Designing a minibinder against leucine-responsive regulatory protein

The site on the leucine-responsive regulatory protein from Pseudomonadota posed a problem of mixed chemistry. Hydrophobic side chains lay among acidic and basic ones on a helix and its neighbouring strands, so a binder had to cover the greasy surface without leaving polar groups unpaired. All structures and outcomes here were computed, and no affinity was measured.

Target sequence: MGKSALDAADLRILEALQRNGRLSNVDLADQVGLSPSPCLRRVRDLEEAGYIQGYAAILDRRRLGLGVVAFVEVKIDQNAEGDTVFRRAVERIPEVVSCFVMTGTMDYLLQVVVPDLDAYAEVSMKRLLQIPGVKDVRSSFVLDVVKHSTALPLPPV

Starting binder, 67 residues: MSGLSKEGQKRELRRVAERFSEFFDDPEARDLLERFKEALEASDPDLSDAIVAFINFAQALYLRVKR

Predicted complex (target, then binder):
Amino acid sequence: MGKSALDAADLRILEALQRNGRLSNVDLADQVGLSPSPCLRRVRDLEEAGYIQGYAAILDRRRLGLGVVAFVEVKIDQNAEGDTVFRRAVERIPEVVSCFVMTGTMDYLLQVVVPDLDAYAEVSMKRLLQIPGVKDVRSSFVLDVVKHSTALPLPPV
Amino acid sequence: MSGLSKEGQKRELRRVAERFSEFFDDPEARDLLERFKEALEASDPDLSDAIVAFINFAQALYLRVKR
């Protein structure tokens, strides 16, 4: 049985950890005004309850040579077979880092991350357009990132 | 794409056009892509917009030719 509701200390823990997931338990406890033992228990309870889904490094794509980010709108056949085929195909394409089912005239919005436009041509023409049922695509490219945050808005404590 | 000089953007358009054209076997499709590139160059547009327009044109043409 996980936590059914978050209290103020839980929210302080979540806020601190989403800013720095590498905080030691001692440093976390100090930042949130708890002793180390009750802080550790609260973190474990938050993980068990699913409020904390995991921890991951946030990487700098440009330093890794990934210079192109595209958002790709995709229209597919509306039948169940075409939808299933598309979803399975996309899961096998590591350059597609997000895939959302969207409202509107198109069906999916993909986020694609590649080193350059030569690599983008490969992903687009040899992978995405080859998926059975794809009827239309529209590519848009990120020129600049004004804001990109992994932090979720939490209630004030 | 952003941050390139105008000359750098023109070189990038030519390179992108050649790269995407490689996926077409049909000479008529390749000729259409070349003429579209030439029209984009002649209009002297924001070349980032021209590159995006070319890519979307090539993708749409590919879906029509391969169907």

In the starting model, the binder's first helix lay along the target's helix, with F20, F23 and the following loop's F24 gathered around target M125. The binder's third helix ran from target F141, past S139, to L129. Each mutant was made from the working design, the best so far, and compared with it.

Introducing F24I/I51Q/Q59L gave a large decline in predicted binding. No reliable pose emerged. Binder Q59 had hydrogen-bonded to target S124 and S139, which a leucine side chain cannot do, and F24 had covered target M125. Either loss could have mattered, as could making the peripheral I51 polar.

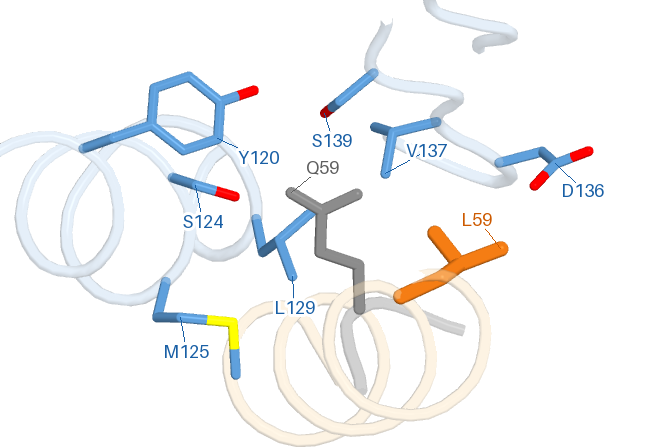
Q59L near target S124 and S139, with the old side chain gray, the new one orange and target residues blue. Dashes in these pictures mark polar contacts in a single prediction; the description keeps to bonds found in a majority of the models.

When the binder took on F20W/Y62M/R67H, its predicted engagement was enhanced, and this became the working design. In the first helix, W20 kept the contacts with target A121 and M125 and added Y120 and S124, so the larger ring plausibly filled spare room. M62 still rested on target M125 and L129 but gave up the tyrosine's hydrogen bond to Q130. The terminal H67 no longer held target K135, and binder R19 lost its bond to the target's D118 backbone.

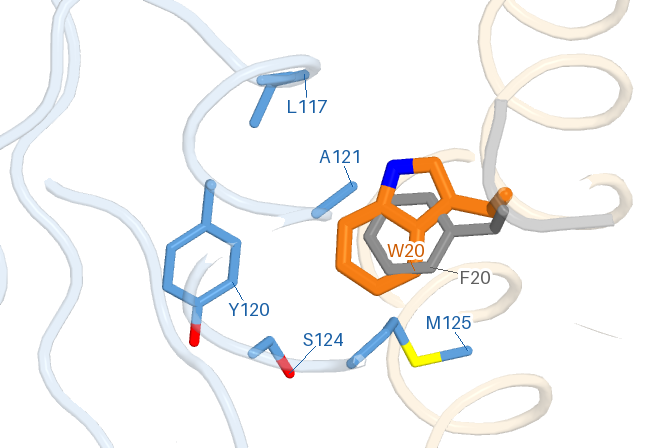
F20W with target Y120, A121, S124 and M125.

Predicted binding after R19Y/V52T/Q59E improved, and all three replacements were carried forward. Y19 traded a salt bridge with target E122 for a hydrogen bond, stayed against D118 and added A121. E59 kept both bonds to the target serines, whose hydroxyls are good donors for a carboxylate. T52 sat on target F141 as valine had, and binder I51 settled against target L117. The share due to each replacement was unresolved.

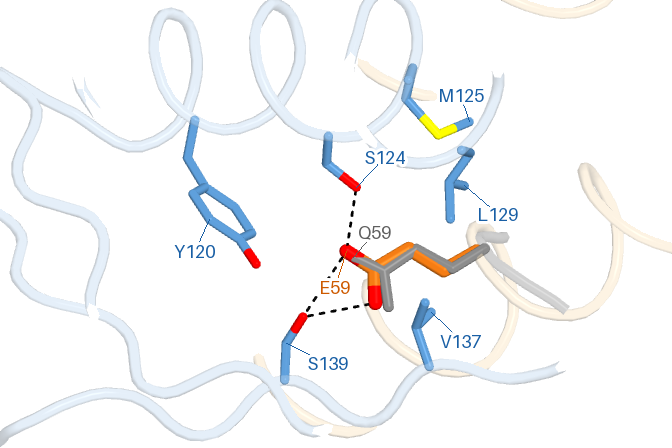
Q59E with target S124, L129, V137 and S139.

With F24Q/T52M/I55G adopted, the target was predicted to be held far more weakly. The model found no dependable placement. Glycine removed a side chain that had lain on target F141 and may have loosened the third helix. Methionine asked for more room beside the same ring, while glutamine offered target M125 a polar neighbour in place of an aromatic one.

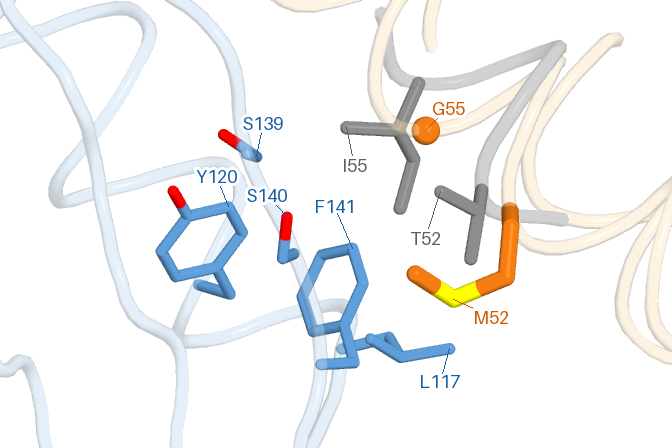
T52M and I55G near target L117 and F141.

Introducing S48G/N56I/E59D brought a steep fall in expected binding. The complex could not be modelled with confidence. Binder N56 had hydrogen-bonded to the backbone of target S139, a role isoleucine's side chain cannot fill. Aspartate kept the charge at binder position 59 but, being one carbon shorter, may not have reached both serines. Binder S48 had only grazed target L143.

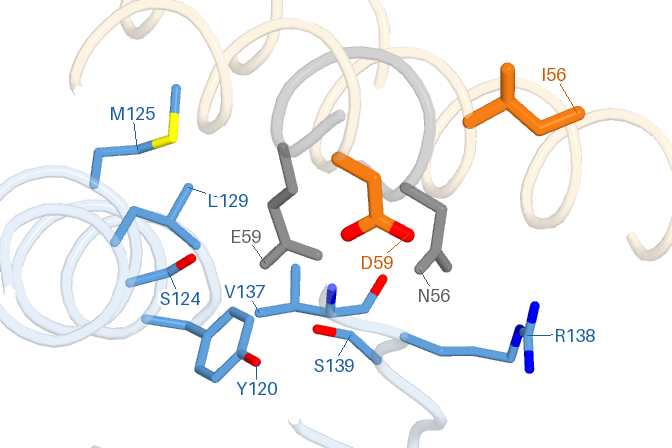
E59D and N56I near target S124, R138 and S139.

Once the binder took on S48D/F57E/V65L, its computed engagement was enhanced, making this the working design. D48 now rested against target L143, while binder positions 57 and 65 made no lasting target contact before or after. Contacts with target L117 were rearranged: binder V16 and I55 engaged it, W20 hydrogen-bonded to its backbone, and I51 drew back. A small reseating may have helped, though the contacts did not show which replacement caused it.

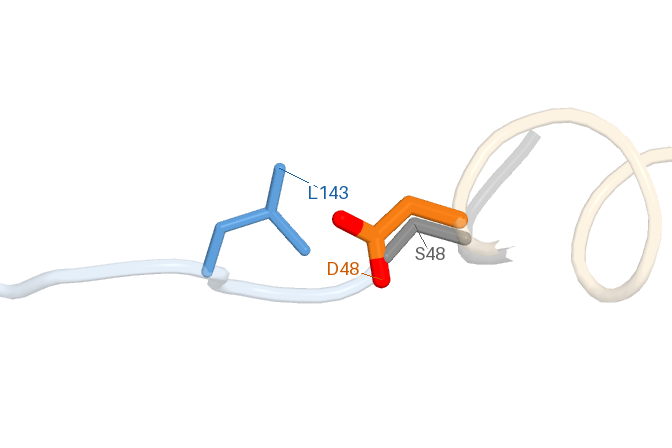
S48D with target L143.

Modelled binding after V16L/W20F/N56E deteriorated sharply. No convincing pose remained. Phenylalanine lacks the indole NH with which binder W20 had bonded to the target's L117 backbone, but the starting design had docked with F20, so that reversion was probably not the whole cause. Leucine may have crowded target L117, and glutamate could not donate a hydrogen bond to the target's S139 backbone as asparagine can.

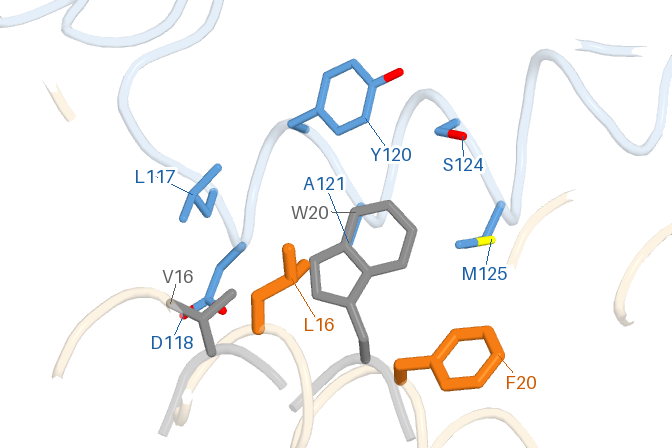
W20F and V16L near target L117, Y120 and A121.

With R15K/I55F/H67I in place, the predicted hold on the target was far weaker. The binder's position became uncertain. I55 had fitted against target L117 and F141, where a phenyl ring may have been too bulky. Lysine retained the charge of R15 but perhaps not the geometry of its salt bridge to target D118. H67 had had little contact to lose.

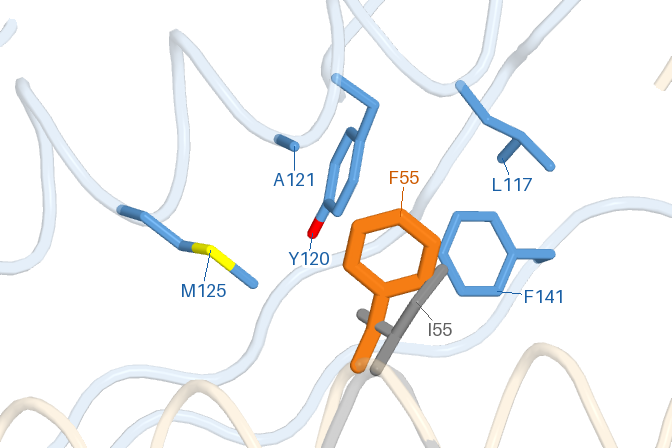
I55F near target L117, Y120 and F141.

Introducing V16I/M62H/L63P produced a large drop in predicted binding. The binder shifted, and none of the three new residues kept a stable target contact. L63 had covered target L129, V134 and D136, and proline probably distorted the end of the third helix. Binder K66 also lost a hydrogen bond to the target's L129 backbone, and F23 left target E122.

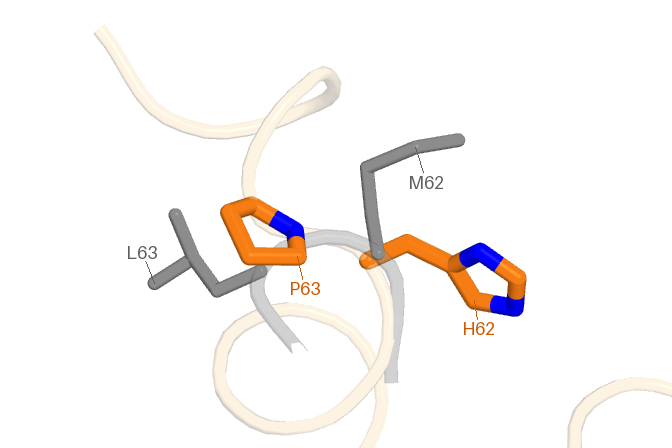
Close-up of the binder replacements L63P and M62H.

When the binder took on F23V/E59D/M62N, its expected engagement was severely impaired. No trustworthy complex was obtained. Binder F23 had spanned target A121, E122, M125 and K126, more than valine could plausibly cover, and asparagine withdrew hydrophobic cover from target M125 and L129. As before, D59 came with other changes, so its own cost stayed unknown.

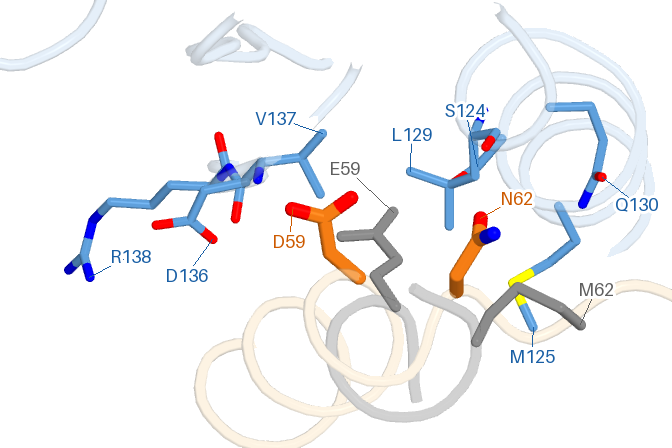
E59D and M62N near target S124, M125 and L129.

Computed binding after F23R/N56D/K66L deteriorated greatly. The model again settled on no clear pose. Arginine put a positive charge where an aromatic ring had met target M125 and K126. Aspartate matched the shape of N56 but lacked its donor group, and leucine could not reproduce a lysine side-chain bond to the target's L129 backbone.

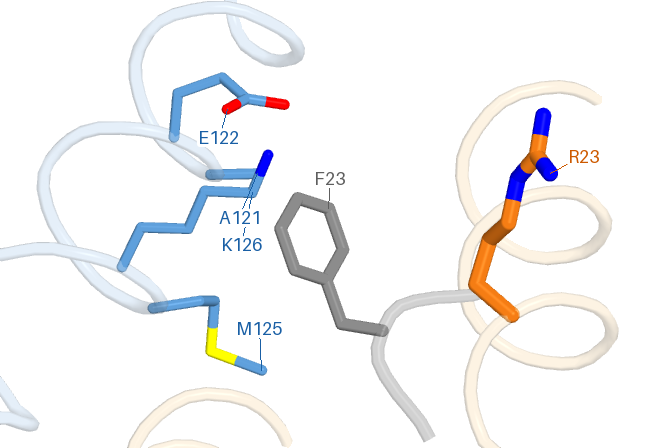
F23R near target A121, E122, M125 and K126.

With Y19Q/F24Y/E59H adopted, the target was held more weakly in the prediction. Q19 only brushed target D118, forfeiting the tyrosine's contact with A121 and its bond to E122, which binder F23 also left. H59 touched more of the target and kept the bond to S124, but lost the one to S139. Y24 still covered target M125, so positions 19 and 59 were the likelier causes.

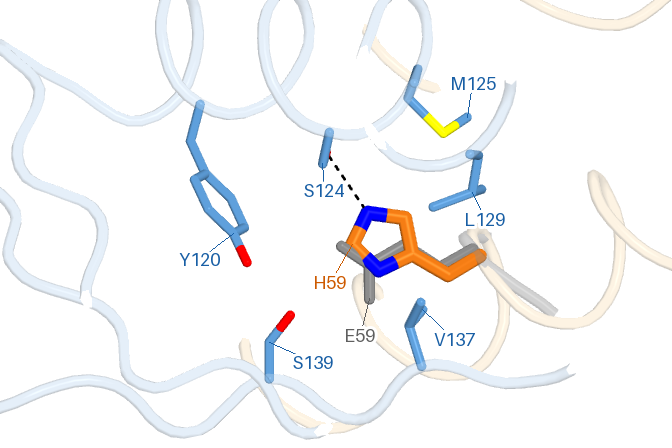
E59H with target Y120, S124, M125 and S139.

Introducing E41D/F54L/K66L led to a major decline in modelled binding. No secure pose was found, and the contacts explained little of this. Only binder K66 had engaged the target, through the L129 backbone. E41 and F54 had made no regular target contact, although shrinking F54 might have disturbed the binder's own fold.

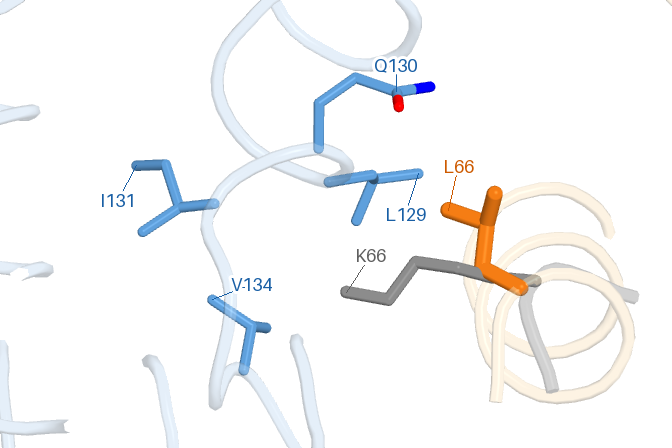
K66L near target L129, Q130, I131 and V134.

After the binder took on I51G/N56S/E59Q, its predicted engagement was greatly impaired. It had no well-defined placement. Glutamine at binder position 59 had bonded to both target serines in earlier designs, which cast suspicion on the other two replacements. Serine may have been too short to reach the target's S139 backbone, and glycine may have destabilized the third helix.

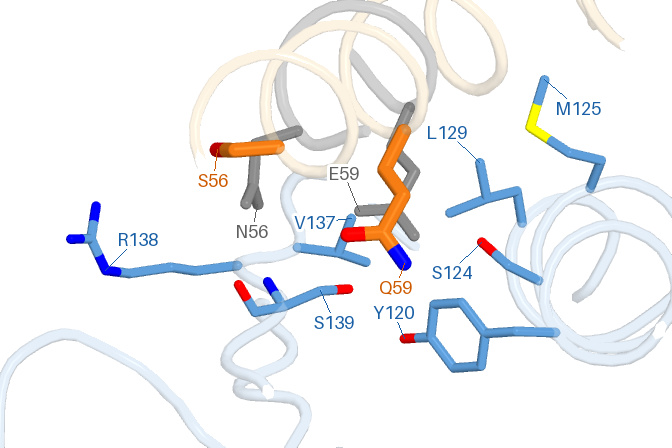
E59Q and N56S near target S124, R138 and S139.

Expected binding after R15H/Y19F/F23L deteriorated. Each position gave something up: H15 lost the salt bridge to target D118, and L23 touched only M125 of the four target residues that phenylalanine had covered. F19 stayed on target D118 and A121 but, having no hydroxyl, lost the bond to E122.

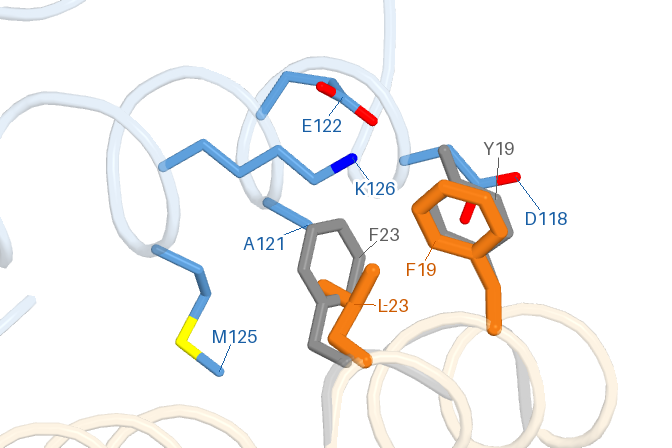
F23L and Y19F with target D118, A121, E122 and M125.

With F24R/D48M/E59L adopted, the computed hold on the target was much weaker. No credible pose was recovered. Leucine again offered the target serines no partner, and arginine replaced the aromatic cover on target M125 with a charge. Methionine might have suited target L143, but its effect could not be separated from theirs.

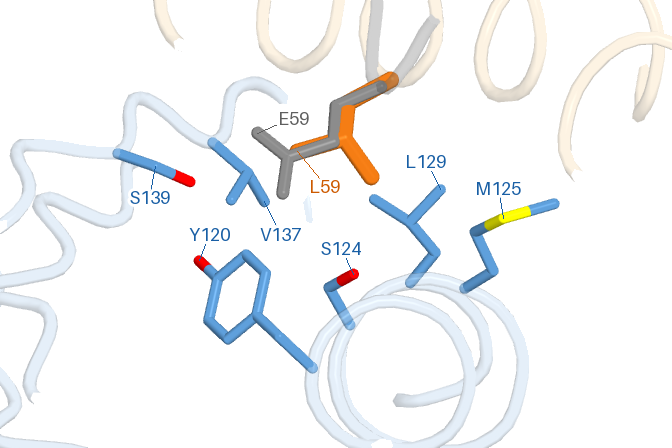
E59L near target S124, L129, V137 and S139.

The best design overall combined F20W/Y62M/R67H, R19Y/V52T/Q59E and S48D/F57E/V65L. Its predicted binding was far better than that of the start, and its interface was modelled with confidence.

Final binder: MSGLSKEGQKRELRRVAEYWSEFFDDPEARDLLERFKEALEASDPDLDDAITAFINEAEALMLRLKH

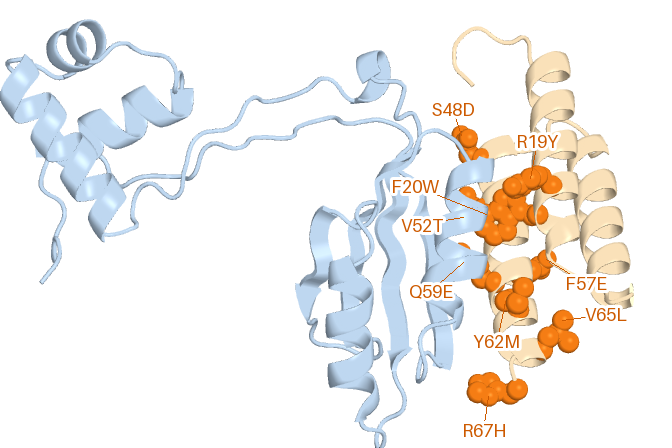
The final complex, with the target pale blue, the binder pale orange and side chains that differ from the start as orange spheres.

Because replacements always came in threes, the preferences at single positions remain inferences. The predictions favored broad hydrophobic cover over target A121, M125 and L129, supplied by binder W20, the aromatic F23 and F24, and the aliphatic M62 and L63. Against target L117 and F141 they favored modest side chains, namely binder V16, T52 and I55.

Around that cover, the favored designs paired the target's polar groups: binder R15 with D118, Y19 with E122, N56 with the S139 backbone and K66 with the L129 backbone. Binder position 59 did best with glutamate or glutamine, long enough to bond to both target S124 and S139. The predictions argued against mutants that replaced N56, shortened position 59 or made it hydrophobic, put small or charged residues at 23, stripped the ring from 24, or placed glycine or proline in the third helix.